The target was a jasmonate-induced protein homolog from spinach (Spinacia oleracea). The site was a largely hydrophobic stretch of beta strands, bordered by loops, a helix and several charged side chains.

Target sequence: MVQLGEKDKAVLTNKDIKNGGQITAMVVGAIRSSFSQRMRKYKEHSWIGSFMARLPEFINGGDGAVFAHKGSKGAVIYGLEQDASPRPLAWILAWSKPDTLGQPNRVYVEGGTLERILSKGWNEIEEDLDKSGTYSQNYDKESGATITARIQDDSEKVAIIDSTYSINDPGMPWP

Starting nanobody: EVQLVESGGGLVQAGGSLRLSCVASGIKINSKFLAWYRQPPGNERDWVATIRRDIIAYADSVKGRFTVSRDNAKNTLYLQMNSLEPEDTATYYCWDDGNAIWGQGTLVTVSS

Computed backbone of the complex, before any changes:
Amino acid sequence: MVQLGEKDKAVLTNKDIKNGGQITAMVVGAIRSSFSQRMRKYKEHSWIGSFMARLPEFINGGDGAVFAHKGSKGAVIYGLEQDASPRPLAWILAWSKPDTLGQPNRVYVEGGTLERILSKGWNEIEEDLDKSGTYSQNYDKESGATITARIQDDSEKVAIIDSTYSINDPGMPWP
Amino acid sequence: EVQLVESGGGLVQAGGSLRLSCVASGIKINSKFLAWYRQPPGNERDWVATIRRDIIAYADSVKGRFTVSRDNAKNTLYLQMNSLEPEDTATYYCWDDGNAIWGQGTLVTVSS
Repeated sequence: MVQLGEKDKAVLTNKDIKNGGQITAMVVGAIRSSFSQRMRKYKEHSWIGSFMARLPEFINGGDGAVFAHKGSKGAVIYGLEQDASPRPLAWILAWSKPDTLGQPNRVYVEGGTLERILSKGWNEIEEDLDKSGTYSQNYDKESGATITARIQDDSEKVAIIDSTYSINDPGMPWP
Repeated sequence: EVQLVESGGGLVQAGGSLRLSCVASGIKINSKFLAWYRQPPGNERDWVATIRRDIIAYADSVKGRFTVSRDNAKNTLYLQMNSLEPEDTATYYCWDDGNAIWGQGTLVTVSS
């Protein structure tokens, strides 16, 4: 480690210390459920990169989960199990933490019925993500599915995502 | 001047345990984004674990075996490594994302 120091760090952009000091941008995210029903993971997707800590198949009611994604541009869809109600709900969480300096972090959320959410293609989700900012909120009035998320904007290589999934609630205050 | 200094590395047999320390100076760690990374011989640095406020996350490869913690009074981040395997052999680094700064690293060698 010859070049890694305060002076080297002050001039670093995407150029890392030559003997492998380079690291890939990533997110560490939290999904928090604010309702009693269990959620199931229906889909996940990586446009850029891959999961380092994968999200669980199920998130129990009132619980949460943590994930990590390196790259990083990805999405996950959780929803209620089809037997849980006549019209089960689902939610999209999508994020981008670019590895290129000067590119903004983004997060996109959407809620709705399971059928509608699962019919939405990854290209459509990516387009919506690419128009989003560092905070996203969606309340689907027809279904009541509600989701909020924020992605840290002042990070160098690792950004925190905080998200809250709910029903008939516009969201919870940021912690 | 912000500095991070790792220690606690060494040679250990498979199945053994080590505790790594990262002592910070020039910052207070209580609310900072801090992470452990590791660099196996001949490979890139790769993420191991993160702690920030109440969010703690681990790479799937170490989940259940490694535990990150901090001692705010000593301004020190810890990585407790249990059930070590030869593939855990690496130089382990502490990272402060807010200041974009690494420590010097501490070598862990796990023998079979």

All structures and binding effects here were predictions and may not hold in an experiment. Residues were numbered sequentially along each chain, without an antibody scheme. Each candidate added mutations to the working design, the best sequence up to that point.

## Candidate 1: positions 57 and 98

Mutating alanine 57 to valine and glycine 98 to lysine weakened the modelled interaction. In CDR2, the second binding loop, valine kept alanine's contact with target Val66 and added Val28 and Phe67, while binder Lys98 found no lasting partner. The nanobody shifted, and its Asp54 lost a salt bridge to target Arg32.

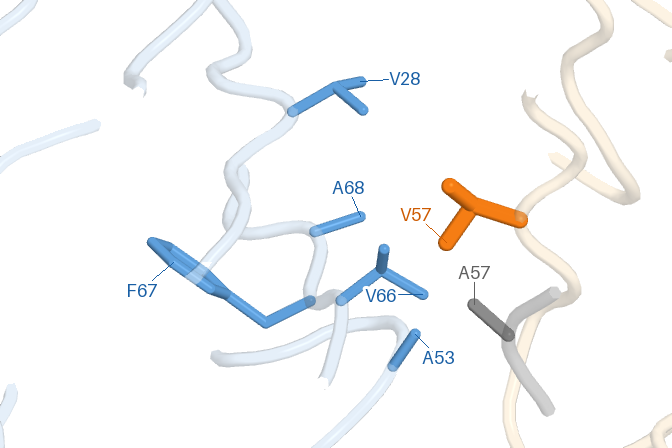
Alanine 57 (gray) to valine (orange), with target Val28, Val66 and Phe67 in blue. In every panel, a dashed line is a polar contact in that particular model; the text counts only contacts that most of the models share.

## Candidate 2: positions 97 and 100

With aspartate 97 to tyrosine and alanine 100 to proline, both in CDR3, the modelled interaction became far weaker. No reliable pose emerged. The aspartate had hydrogen-bonded to the backbone of target Glu156, Lys157 and Val158, an arrangement a bulky ring probably could not reproduce.

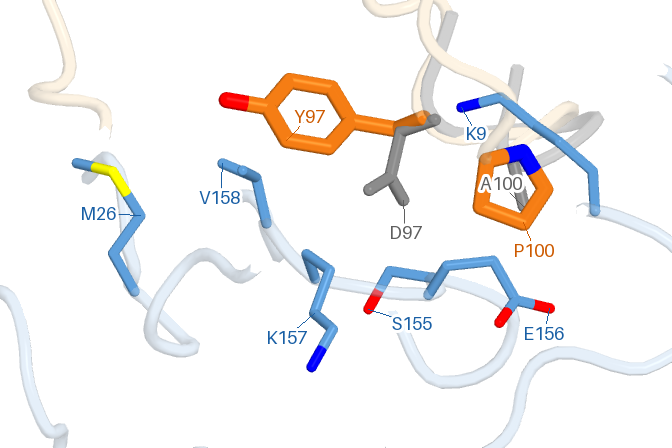
Aspartate 97 to tyrosine and alanine 100 to proline, overlaid on the earlier pose by target Glu156 and Lys157.

## Candidate 3: positions 33 and 58

Phenylalanine 33 to tyrosine plus tyrosine 58 to aspartate greatly weakened the modelled interaction and left the placement uncertain. The CDR1 phenylalanine had rested against target Val158 and Ile160, where an added hydroxyl may have been costly to bury.

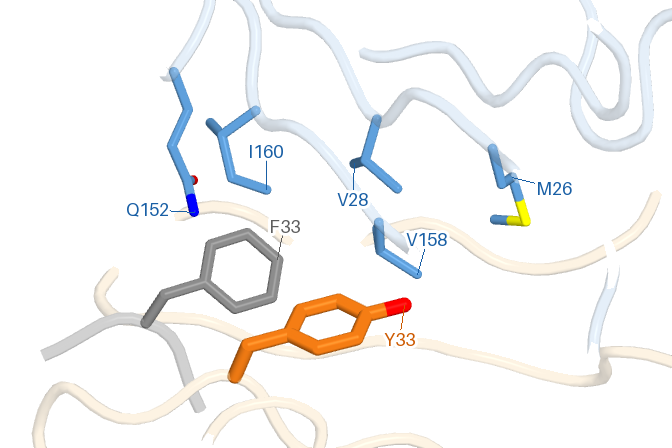
Phenylalanine 33 to tyrosine, near target Val158 and Ile160.

## Candidate 4: positions 33, 55 and 100

A far weaker modelled interaction followed phenylalanine 33 to arginine, isoleucine 55 to leucine and alanine 100 to threonine. Placing a charge beside hydrophobic target Val158 and Ile160 was a plausible cause, though there was no dependable pose to check.

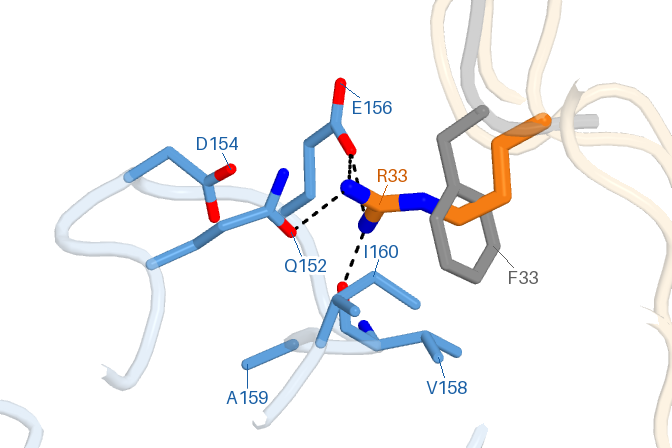
Phenylalanine 33 to arginine, with target Asp154, Val158 and Ile160.

## Candidate 5: positions 57 and 97

Pairing alanine 57 to valine with aspartate 97 to methionine made the modelled interaction much weaker. The nanobody found no convincing position, perhaps because methionine could not replace aspartate's hydrogen bonds to the target backbone.

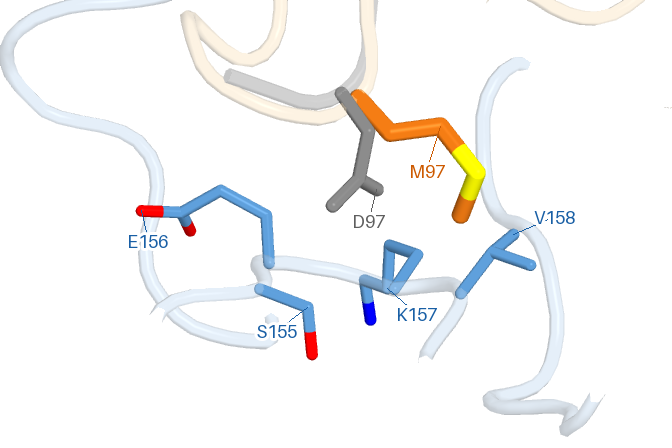
Aspartate 97 to methionine, overlaid on the earlier pose by target Glu156, Lys157 and Val158.

## Candidate 6: positions 55, 57 and 97

With isoleucine 55 to leucine, alanine 57 to valine and aspartate 97 to asparagine, the modelled interaction became stronger. In a shifted pose, binder residue 55 moved from target Ala30 to Val28 and Val66, and the new valine covered those two plus Phe67. Asparagine, able to donate as well as accept hydrogen bonds, traded the old backbone partners for target Asp154 and Ser155. Binder Arg52 also gained a salt bridge to target Asp154.

Fuller hydrophobic packing and less charge repulsion may both have helped. All three mutations entered the working design.

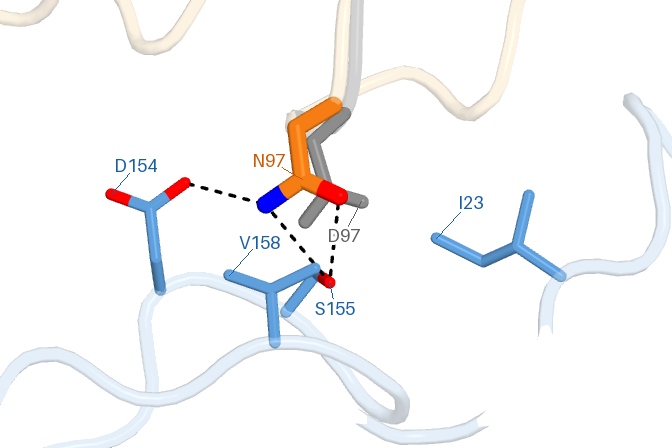
Aspartate 97 to asparagine by target Asp154 and Ser155, with the old binder overlaid on the new pose.

## Candidate 7: positions 33 and 50

Phenylalanine 33 to leucine and threonine 50 to arginine sharply weakened the modelled interaction, leaving no trustworthy pose. The small CDR2 threonine had only brushed target Val28, and a long, charged replacement probably fitted that hydrophobic spot poorly.

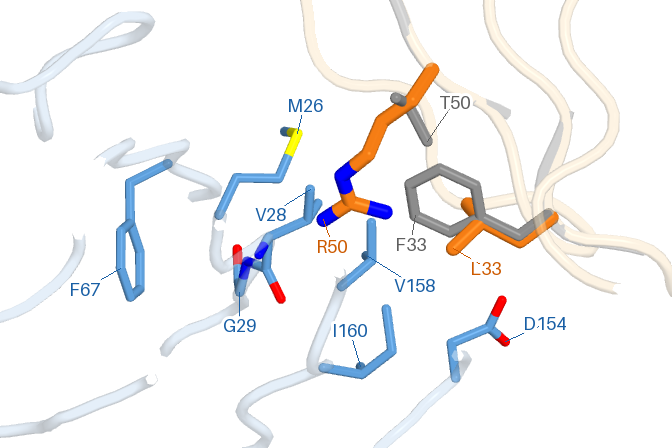
Phenylalanine 33 to leucine and threonine 50 to arginine, overlaid on the earlier pose near target Val28 and Ile160.

## Candidate 8: positions 33, 57 and 100

After phenylalanine 33 to leucine, valine 57 to tyrosine and alanine 100 to tyrosine, the modelled interaction was far weaker. The nanobody moved, and none of the new residues held a steady contact. Tyrosine was probably too large for valine's place on target Val28, Val66 and Phe67.

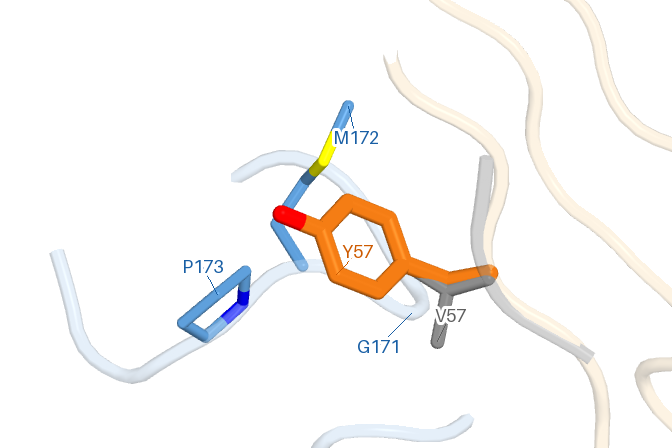
Valine 57 to tyrosine with target Gly171, Met172 and Pro173, the old binder overlaid on the new pose.

## Candidate 9: positions 33 and 58

Phenylalanine 33 to leucine plus tyrosine 58 to glutamate strengthened the modelled interaction. Leucine kept the ring's contact with target Asp154 but gave up Val28, Val158 and Ile160. Glutamate only grazed target Ala53, while binder Thr50 settled back against target Val28. These contacts did not readily explain the gain. Both mutations joined the working design.

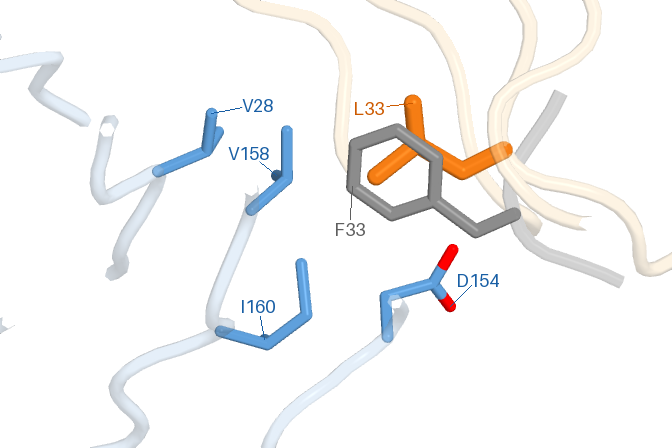
Phenylalanine 33 to leucine, with target Val28, Asp154, Val158 and Ile160.

## Candidate 10: positions 55, 56 and 97

Changing leucine 55 to valine, isoleucine 56 to phenylalanine and asparagine 97 to arginine left the modelled interaction much weaker and the pose unresolved. This may have disturbed both leucine's packing against target Val28, Val66 and Ile160 and asparagine's hydrogen bonds.

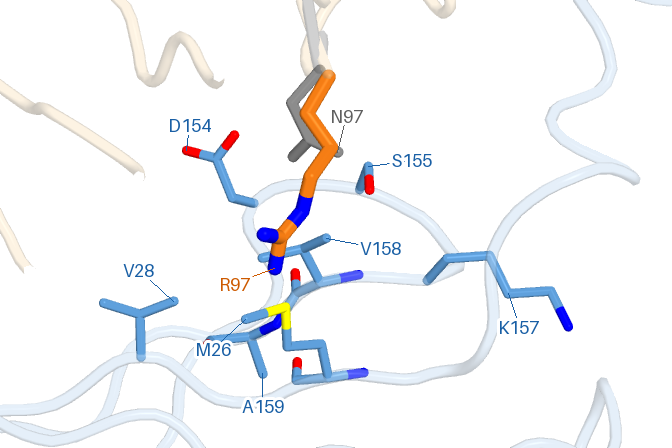
Asparagine 97 to arginine, overlaid on the earlier pose by target Asp154 and Ser155.

## Candidate 11: positions 97 and 100

Asparagine 97 to arginine with alanine 100 to aspartate gave a far weaker modelled interaction. The new arginine formed a salt bridge to target Asp154, but the pose moved, binder Arg52 lost its own bridge there, and the hydrogen bond to target Ser155 disappeared.

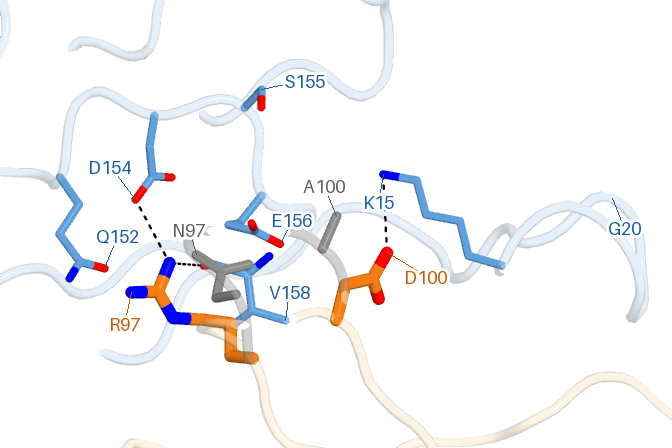
Asparagine 97 to arginine and alanine 100 to aspartate, with target Asp154, Glu156 and Val158.

## Candidate 12: positions 54, 97 and 100

Together, aspartate 54 to serine, asparagine 97 to arginine and alanine 100 to asparagine weakened the modelled interaction. Binder Arg97 again replaced Arg52 as the partner of target Asp154, this time also hydrogen-bonding to target Gln152. The other new residues made no stable contact.

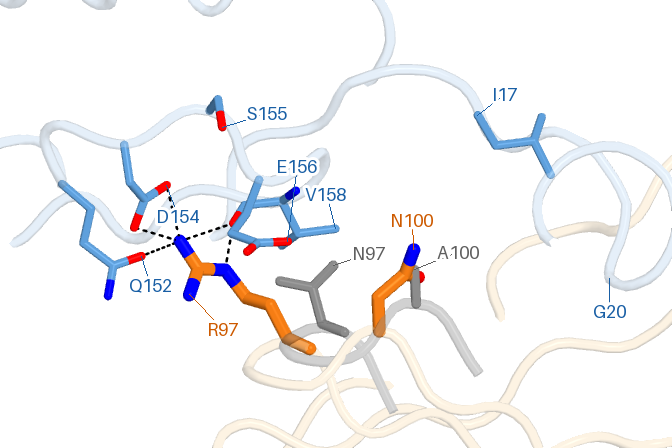
Asparagine 97 to arginine and alanine 100 to asparagine, with target Gln152 and Asp154.

## Candidate 13: positions 55 and 101

With leucine 55 to methionine and isoleucine 101 to tyrosine, the modelled interaction grew much weaker. Methionine kept target Val28 and Val66 but lost Ile160, while CDR3 residue 101 moved from Lys18 to Ile17 on the target's helix. Binder Arg52 lost its salt bridge as the pose changed.

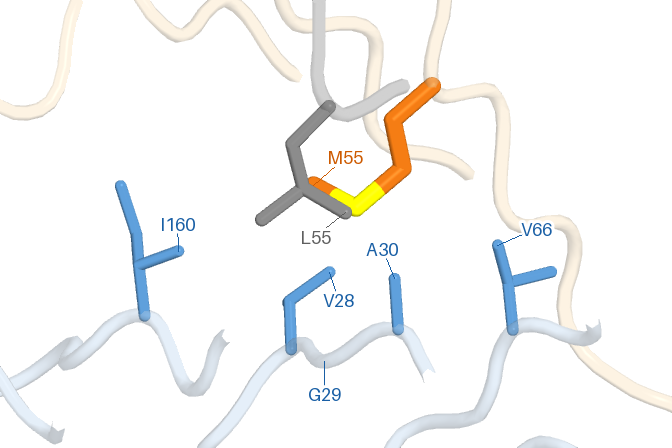
Leucine 55 to methionine, with target Val28, Val66 and Ile160.

## Candidate 14: positions 97 and 101

Asparagine 97 to threonine and isoleucine 101 to asparagine greatly weakened the modelled interaction. Threonine still hydrogen-bonded to target Asp154 and Ser155, but the isoleucine's packing against target Lys18 vanished. So did binder Arg52's salt bridge and binder Leu55's contact with target Ile160.

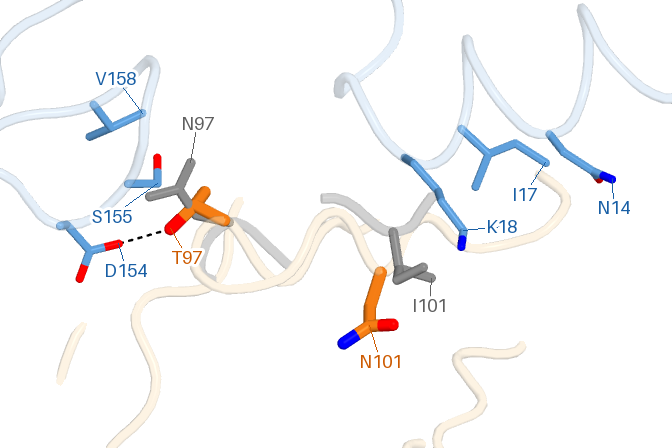
Asparagine 97 to threonine and isoleucine 101 to asparagine, with target Lys18, Asp154 and Ser155.

## Candidate 15: positions 95 and 100

Mutating tryptophan 95 to methionine and alanine 100 to asparagine made the modelled interaction far weaker. The CDR3 tryptophan had lain against target Ile23. Methionine held no contact in the altered pose, suggesting that the broad ring mattered.

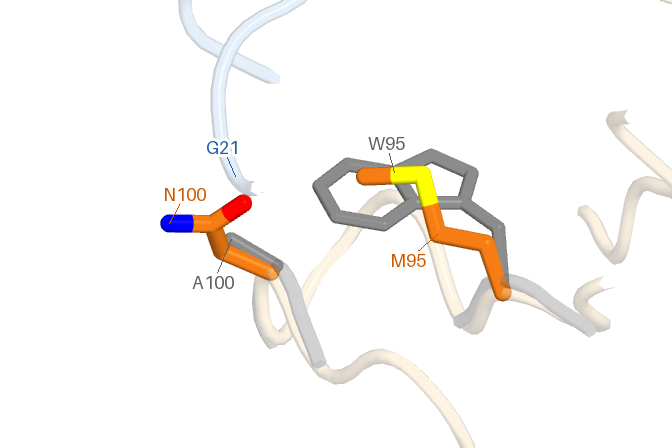
Tryptophan 95 to methionine and alanine 100 to asparagine with target Gly21, the old binder overlaid on the new pose.

## Candidate 16: positions 52, 55 and 100

Arginine 52 to valine, leucine 55 to isoleucine and alanine 100 to aspartate left the modelled interaction about unchanged. Valine kept the contact with target Ile160 but could not bridge to Asp154, and isoleucine lay against target Ala30 and Val66. New salt bridges in the shifted pose, from binder Asp100 to target Lys157 and binder Arg53 to target Asp162, may have compensated. The mutations were not kept.

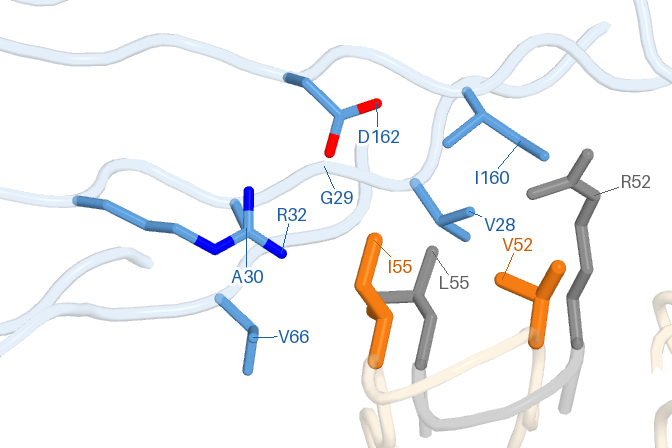
Leucine 55 to isoleucine and arginine 52 to valine, with target Ala30, Val66 and Ile160.

## Candidate 17: positions 57, 97 and 98

After valine 57 to threonine, asparagine 97 to serine and glycine 98 to methionine, the modelled interaction was much weaker, with no reliable placement. Threonine would have brought a hydroxyl to a hydrophobic patch, and serine may have been too short to preserve asparagine's contacts.

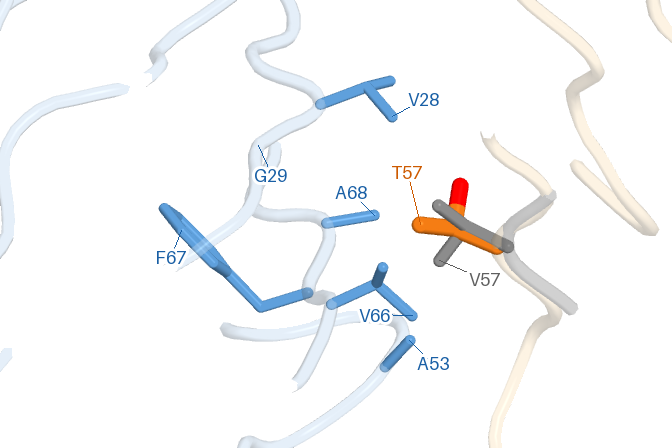
Valine 57 to threonine, overlaid on the earlier pose by target Val28, Val66 and Phe67.

## Candidate 18: positions 55, 56 and 99

Leucine 55 to proline, isoleucine 56 to threonine and asparagine 99 to serine sharply weakened the modelled interaction. Proline reached target Val66 but no longer Val28 or Ile160, and binder Arg52 lost its salt bridge. A new bridge from binder Asp46 to target Lys70 apparently did not make up the difference.

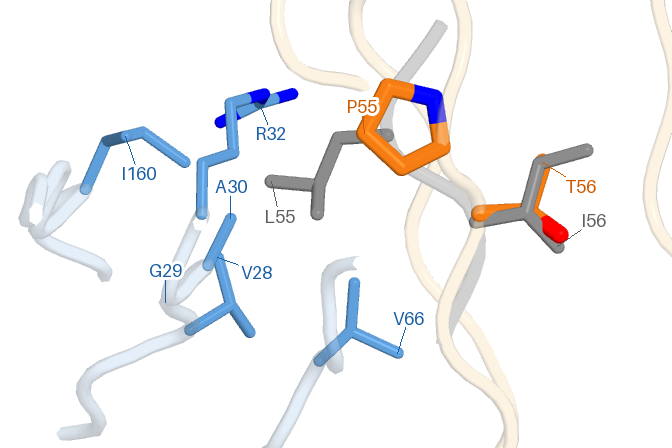
Leucine 55 to proline and isoleucine 56 to threonine, with target Val28, Val66 and Ile160.

## What the target asked of a binder

Candidate 9 was the best overall, with a far stronger modelled interaction than the start and a confidently predicted interface. It carried Leu33, Leu55, Val57, Glu58 and Asn97.

Final sequence: EVQLVESGGGLVQAGGSLRLSCVASGIKINSKLLAWYRQPPGNERDWVATIRRDLIVEADSVKGRFTVSRDNAKNTLYLQMNSLEPEDTATYYCWDNGNAIWGQGTLVTVSS

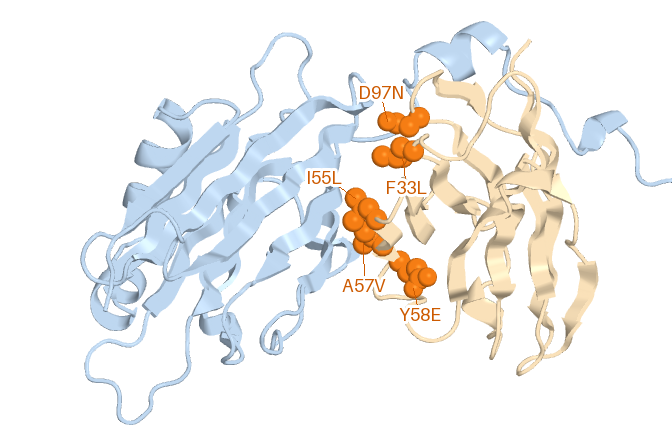
The final complex, with the target pale blue, the binder pale orange and the mutated side chains as orange spheres.

The predictions favored moderately sized aliphatic side chains on the target's strands, with binder Leu55 and Val57 covering target Val28, Val66 and their neighbors. Beside that patch they favored a neutral hydrogen-bonding residue, binder Asn97, facing target Asp154 and Ser155. Binder Leu33 and Glu58 were favored as a pair, for unclear reasons. Binder Arg52's salt bridge to target Asp154 disappeared in many weaker candidates, although one with alternative bridges held level without it.

Retained residues carried the rest of the modelled interface. Binder Tyr37, Trp95 and Trp102 gathered around target Ile23, and binder Ile101 leaned on target Lys18. In the nanobody's framework, Trp47 covered target Met26, Met52, Ala53 and Ala68, while binder Asp60 hydrogen-bonded to the target backbone.

Because mutations always came in groups, the warnings remained inferences. The predictions disfavored candidates with tyrosine or arginine at binder position 33, arginine at 50, proline or methionine at 55, a bulky or polar residue at 57, or a large one at 97, as well as those that gave up the tryptophan at 95 or the isoleucine at 101.